# Designing a minibinder against a Corynebacterium lipoprotein

The target was an LpqN/LpqT family lipoprotein from Corynebacterium sp.

Target sequence: MTKINTLVGNLFNSGVASSPLYLRSTVTPGIFWEFPDGWTHMDDEKLPPENMVSANLAETAGGQTSVAITSAWALKGSVSPAELLTGWKDTLPPAARSISSQHEGPTHLSNGARLWSKNTYSVEGLHLVGASWFDILIPSQNDLPADGVLVQRVFNSPVDGPEPQITDLPDEVVRVLCSRPGGQ

Starting binder: MRKEEREEFLEQMRKYFRVLLPFLGGDEDVDASLYIFVITLIMSFDFDEEDSDELFKRLVEIWREIAK

In silico complex, binder last:
Amino acid sequence: MTKINTLVGNLFNSGVASSPLYLRSTVTPGIFWEFPDGWTHMDDEKLPPENMVSANLAETAGGQTSVAITSAWALKGSVSPAELLTGWKDTLPPAARSISSQHEGPTHLSNGARLWSKNTYSVEGLHLVGASWFDILIPSQNDLPADGVLVQRVFNSPVDGPEPQITDLPDEVVRVLCSRPGGQ
Amino acid sequence: MRKEEREEFLEQMRKYFRVLLPFLGGDEDVDASLYIFVITLIMSFDFDEEDSDELFKRLVEIWREIAK
Repeated sequence: MTKINTLVGNLFNSGVASSPLYLRSTVTPGIFWEFPDGWTHMDDEKLPPENMVSANLAETAGGQTSVAITSAWALKGSVSPAELLTGWKDTLPPAARSISSQHEGPTHLSNGARLWSKNTYSVEGLHLVGASWFDILIPSQNDLPADGVLVQRVFNSPVDGPEPQITDLPDEVVRVLCSRPGGQ
Repeated sequence: MRKEEREEFLEQMRKYFRVLLPFLGGDEDVDASLYIFVITLIMSFDFDEEDSDELFKRLVEIWREIAK
């Protein structure tokens, strides 16, 4: 096993290859999230192409920044979404102390499965709330370069800051993601 | 994560922090906004615990160097 404690590593051990996807200007940030007022998208020019993420920021009343980031990987192999997510557990950042934790899943979606977690925690004198969603989704079309996609959405915010919600990704979006070459 | 990949990632983040400084704030020390951004960024790349711990320490060091 090349990586024991990562989701991508667990997928590889299950026979599913993964490649990071570029989420730059080819999809809008609104496709992944429902943001409250005051959220702004970081310009693609401010992210290195190799990061392959879509990031949004919001300033809180206290002058801190809430952050939401989306990342994705193209998947090749026998992609069984709920089975691939079973047993996965997201981890808190280093030196974090958990205050409360919720988790749910894998939950069946119409086009895949979702694993969700939400944590309230302290780190470096900060009191934060964060949530992560891991979706493994299958396109309705089977002649695409990828057999499925892993989409991770994560936010962290001060506990009194804004909390965005995710969207459910429709088949059209999943097909677009599965049509892209990995790492592009 | 291979050591070469880690160093390349960190160098890209160094370039980023130079550009992001006026948007994320900054003073003599790393501020809350940078911690929240760094935490969220590390979580978005599916790093294992060892890589995450190392990357967090290194990114905080990079930010402190740039903010001087």

Every structure and binding outcome here was predicted by computation, and none was measured.

Round 1. The predicted outcome of S44→P and F45→Y was a large loss. In the starting design, the first incumbent, S44 of helix 2 touched target I69 and made a backbone hydrogen bond to target S71, while F45 lay against target V53. The variant could not be placed reliably. Proline may have distorted the helix, though tyrosine's added hydroxyl could also have contributed.

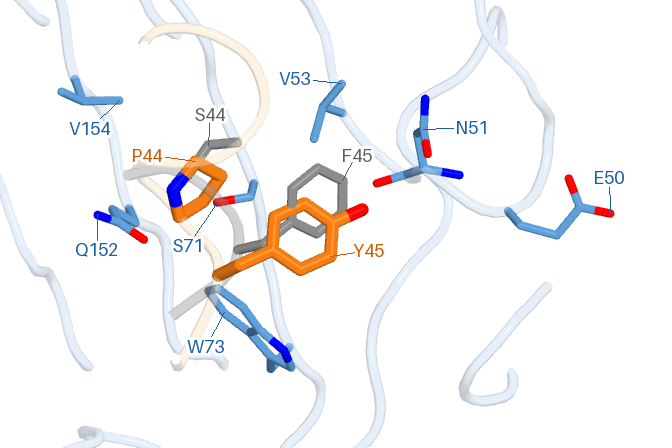
S44→P and F45→Y overlaid on the earlier pose near target V53, S71 and W73, with old side chains gray, new ones orange and target residues blue. Dashes in these pictures mark polar contacts in a single prediction; the text goes by what most predictions agree on, which may be fewer bonds.

Round 2. The L20→M, D51→N variant was expected to lose affinity. Either side chain at position 20, in helix 1, met target M42, and position 51 in helix 3 had no lasting contact. Binder V19 gained target L47 while binder Y16 lost target P48. These small exchanges did not clearly explain the decline.

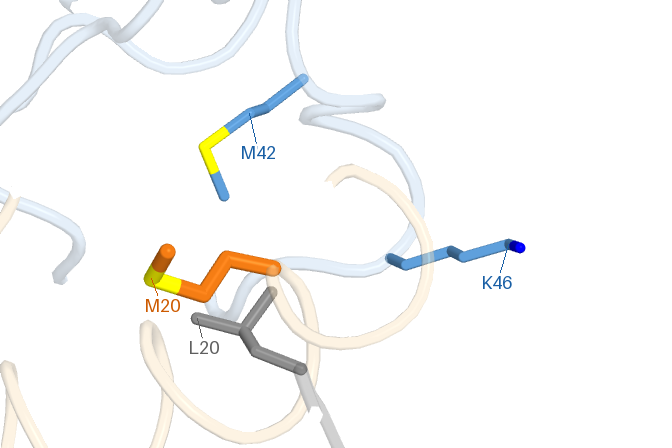
L20→M beside target M42 and K46.

Round 3. Carrying L41→M and D48→E, the binder underperformed the incumbent in predicted binding. M41 still met target I69, but loop residue 48 went from resting on target N5 to grazing target K3. Binder S44 lost its bond to target S71, and binder F45 left target V53, suggesting that the end of helix 2 had loosened.

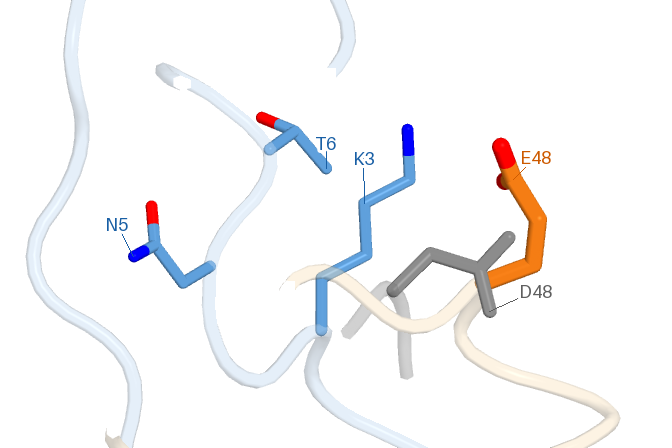
D48→E near target K3, N5 and T6.

Round 4. With I36→M and D46→N in place, modelled binding was weaker. In helix 2, M36 kept isoleucine's contacts with target V67, L128, N156 and P158 and also reached T65 and S157, but binder S33 lost its bond to the target T65 backbone. In the loop, D46 had bonded to the backbone of target L7 and V8, whereas N46 bonded to target N5 and Q152. Either mutation could have been responsible.

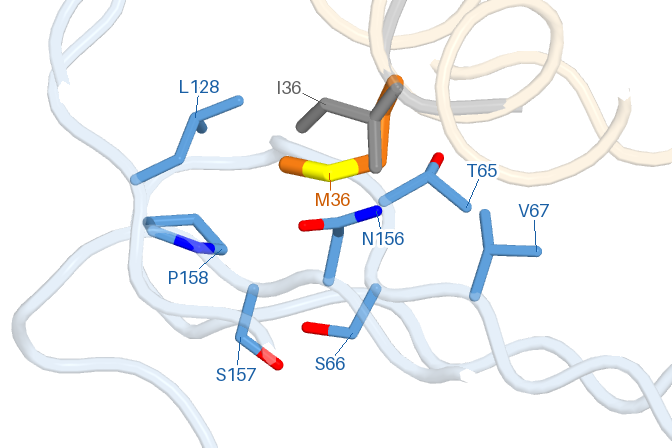
I36→M among target T65, V67, L128, N156 and P158.

Round 5. Y16→F and M43→L brought essentially no change in predicted binding. The helix 1 ring at position 16 traded target P48 and N51 for M42 and L47. In helix 2, L43 preserved the contact with target V154 and the backbone bond to target Q152, adding target L92. Both mutations conserved hydrophobic bulk, which probably made them tolerable, but neither was kept.

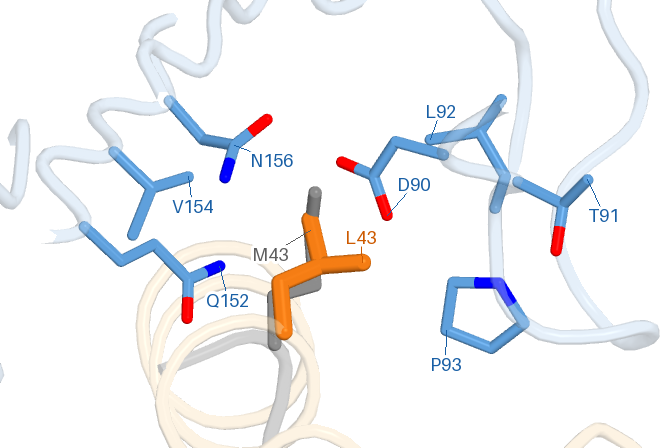
M43→L near target L92, Q152 and V154.

Round 6. The M13→Y, D48→Y variant was predicted to bind less tightly. Y13 gave a previously unengaged helix 1 position a hydrogen bond to target N51, while Y48 gave up target N5. As in round 3, binder S44 lost its bond to target S71 and binder F45 lost target V53. The repetition suggested that D48 helped seat this region.

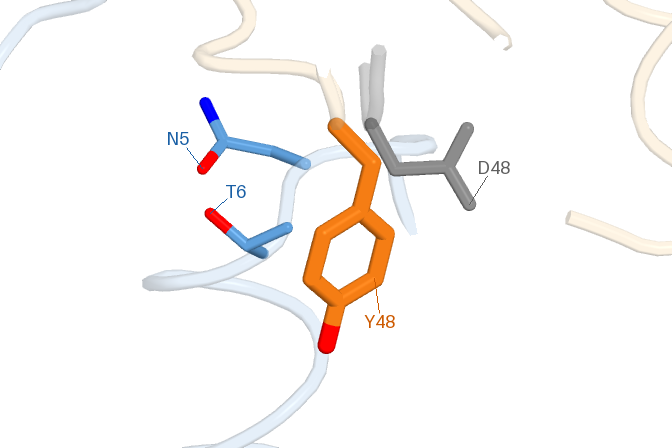
D48→Y near target N5 and T6.

Round 7. The binder bearing L24→S and L41→Q fell short of the incumbent in predicted binding. Position 24, in helix 1, had no stable contact before or after. Q41 still touched target I69, but the binder shifted, losing the bonds from its S33 and S44 to target T65 and S71. A polar amide probably suited that greasy spot less well than leucine, although S24 may also have unsettled the fold.

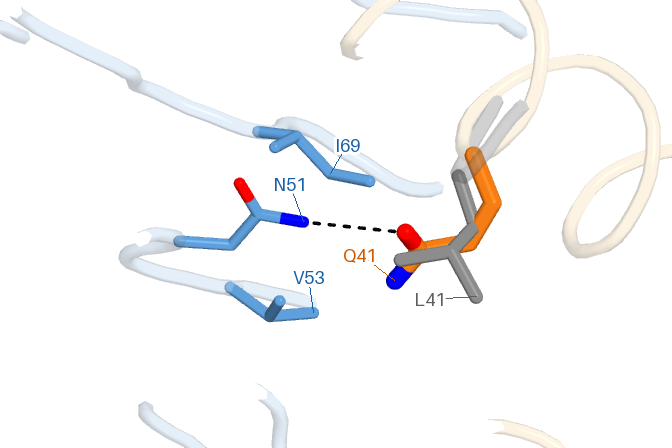
L41→Q near target N51, V53 and I69.

Round 8. With A32→W and I39→F, predicted binding was far poorer. Along helix 2, A32 had sat against target Q64 and L126, and I39 against target P93. No dependable bound structure emerged. One or both rings may have been too large for a helix lying so close to the target.

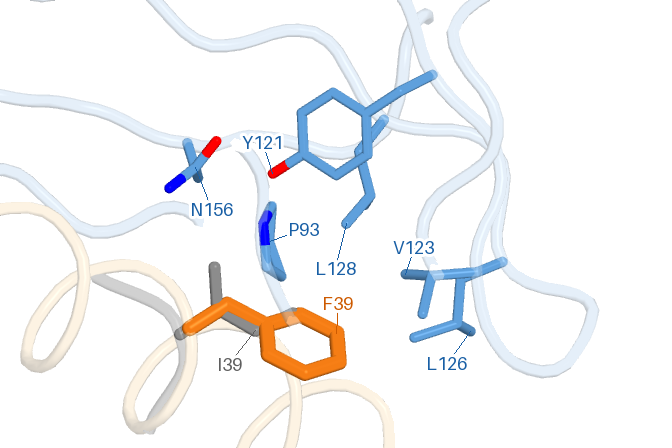
I39→F near target P93, Y121 and V123.

Round 9. The computed result of A32→S and S52→Y was about a tie. Serine, scarcely larger than alanine, retained target Q64 and L126. In helix 3, Y52 lay against target P93 and P94, where S52 had only brushed P94. Aromatic rings pair well with proline, but losses elsewhere, including binder D46's bond to target L7, may have offset this. The incumbent stayed.

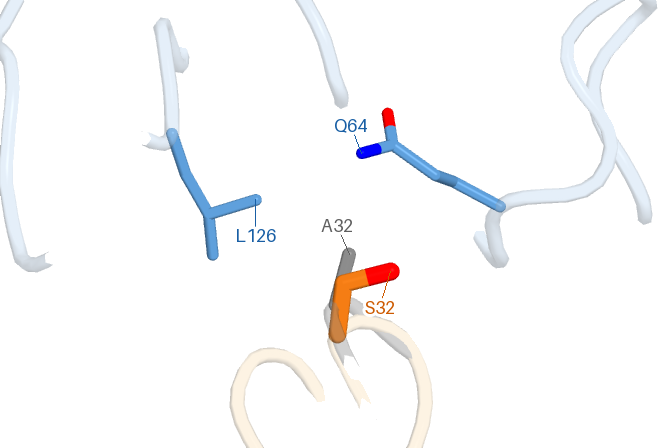
A32→S beside target Q64 and L126.

Round 10. The E28→K, E49→Q variant was expected to gain affinity. Neither glutamate had held a steady contact. K28, in the loop before helix 2, now grazed target G63, while Q49 in helix 3 touched target T91 and bonded to the backbone of target L92. That bond may have helped, as may shedding negative charge near a target with acidic residues such as E59 and D90. Both mutations entered the new incumbent.

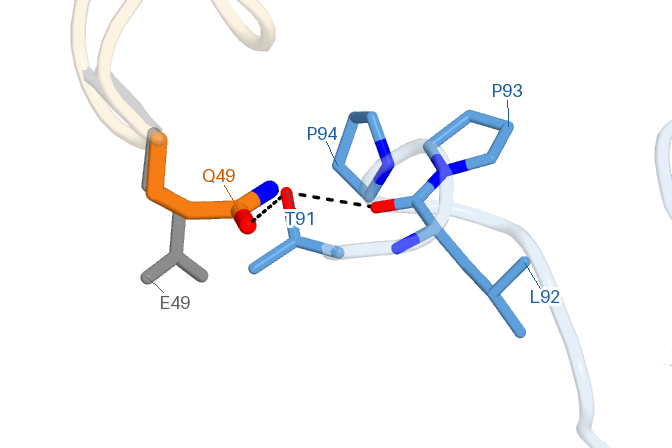
E49→Q near target T91, L92, P93 and P94.

Round 11. Carrying A32→I and D46→S, the binder trailed the incumbent by a wide predicted margin. I32 still met target Q64 and L126, but neighbouring binder S33 lost its bond to the target T65 backbone, perhaps through crowding. S46 abandoned aspartate's contacts with target T6, L7, V8 and W73, making only a backbone bond to target N5. Binder Q49 also lost its bond to target L92, so both ends of the interface suffered.

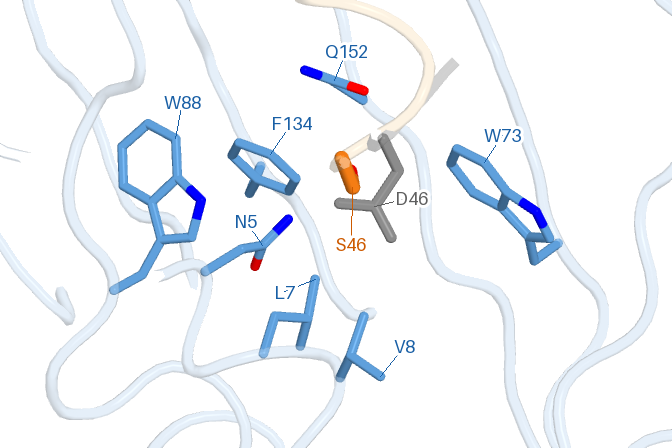
D46→S near target N5, L7, V8 and W73.

Round 12. With V19→Y and F37→M, the binder appeared to match the incumbent in predicted affinity. Y19 in helix 1 met target K46 just as valine had. M37 in helix 2 held target V67 but let go of target M42. A flexible hydrophobic chain evidently could stand in for the ring in this pairing, and neither mutation was retained.

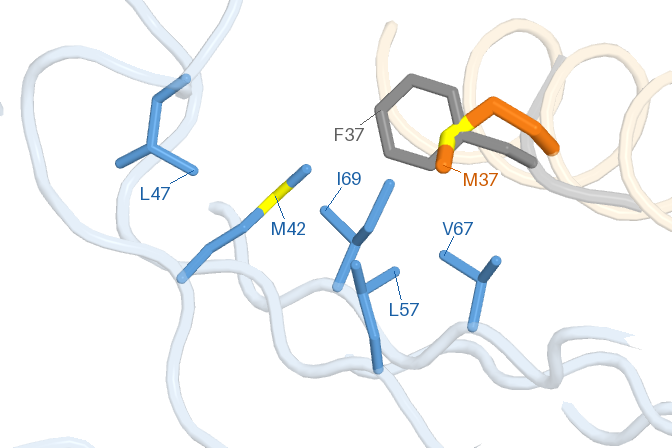
F37→M near target M42, L57, V67 and I69.

Round 13. The predicted effect of I39→K and D46→N was a steep loss. I39 had been resting on target V123, whereas K39 touched target P93 and bonded to the target T91 backbone. N46 exchanged the bonds to target L7 and V8 for one to Q152 and a contact with F134. Putting a charge in a largely hydrophobic patch may have cost more than lysine's bond repaid.

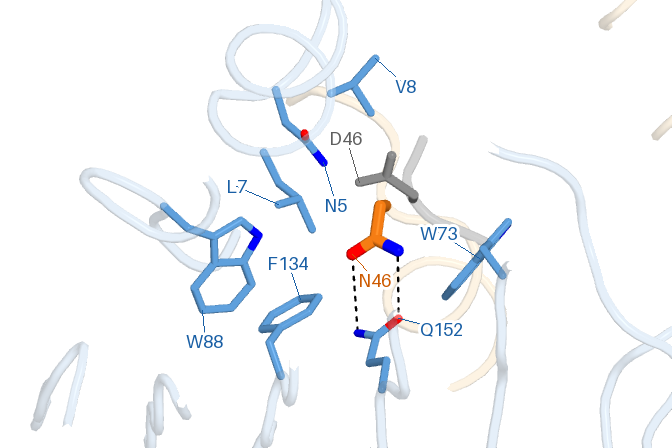
D46→N near target L7, V8, F134 and Q152.

Round 14. The D27→L, D46→N variant was predicted to bind more tightly. Loop residue D27 had lacked a steady partner, while L27 lay against target E59, plausibly removing a repulsion between acids. N46 again left target L7 and V8 and bonded to Q152, this time touching W88. Asparagine was therefore compatible with a gain, which cast suspicion on I39→K in round 13 and, less directly, I36→M in round 4. Its own benefit was never isolated. Both mutations were carried forward.

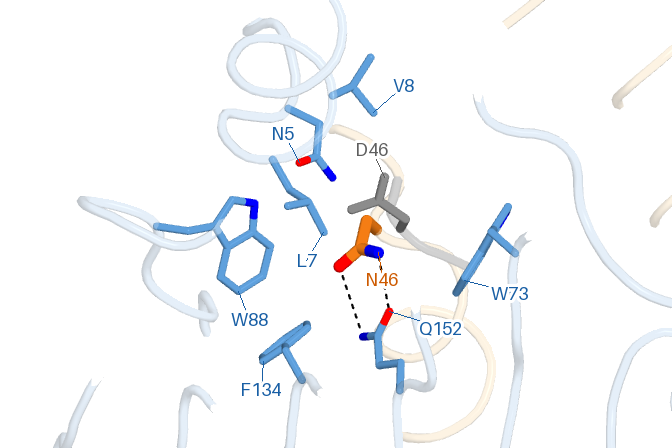
D46→N near target L7, V8, W88 and Q152.

Round 15. The binder with D29→N and F45→M underperformed the incumbent in modelled binding. Loop residue 29 kept its backbone pairing with target G63 but lost its hydrogen bond to target Q64. F45 had covered target M52, V53 and W73, while methionine reached only M52. Either the lost bond or the missing ring could explain the decline.

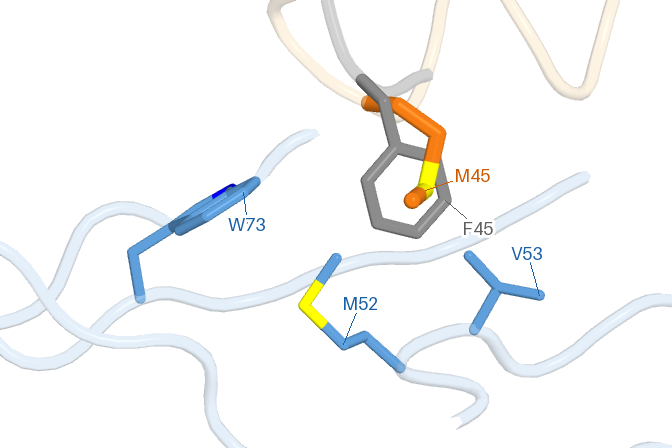
F45→M near target M52, V53 and W73.

The best design was the incumbent from round 14, combining D27→L, E28→K, D46→N and E49→Q. It was predicted to bind far better than the start, with a confidently modelled interface.

Final binder: MRKEEREEFLEQMRKYFRVLLPFLGGLKDVDASLYIFVITLIMSFNFDQEDSDELFKRLVEIWREIAK

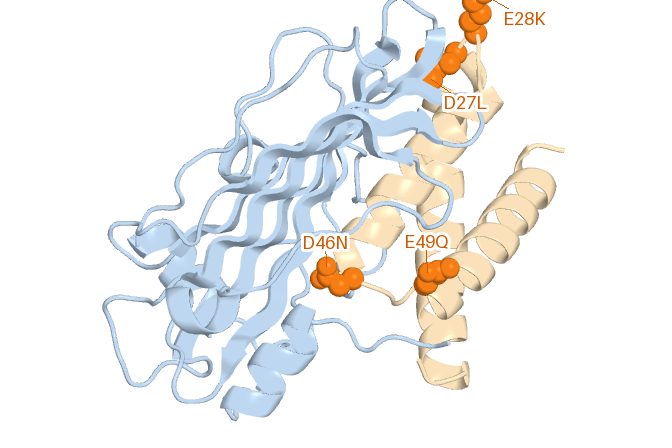
The final complex, with the target pale blue, the binder pale orange and side chains that differ from the start as orange spheres.

The predictions favor a hydrophobic helix 2 laid across the target's strands, with binder I36, F37, T40, L41 and M43 covering target V67, I69, L128 and V154, and an aromatic at binder 45 against target M52, V53 and W73. Binder Y16, V19, L20 and F23 add nonpolar cover around target M42, L47 and L57. Hydrogen bonds from binder D29, S33, T40, S44 and N46 to target Q64, T65, N156, S71 and Q152, respectively, hold this surface in register.

At the edges, the predictions favor replacing the unengaged acids at binder 27, 28 and 49 with leucine, lysine and glutamine, while retaining aspartate at 29 and 48. Position 32 appears to need a small side chain, and 39 a moderately sized aliphatic one. Bulk at 32, a ring or charge at 39, proline at 44 and serine at 46 all accompanied large predicted losses and seem best avoided, though each was tested only alongside a second mutation.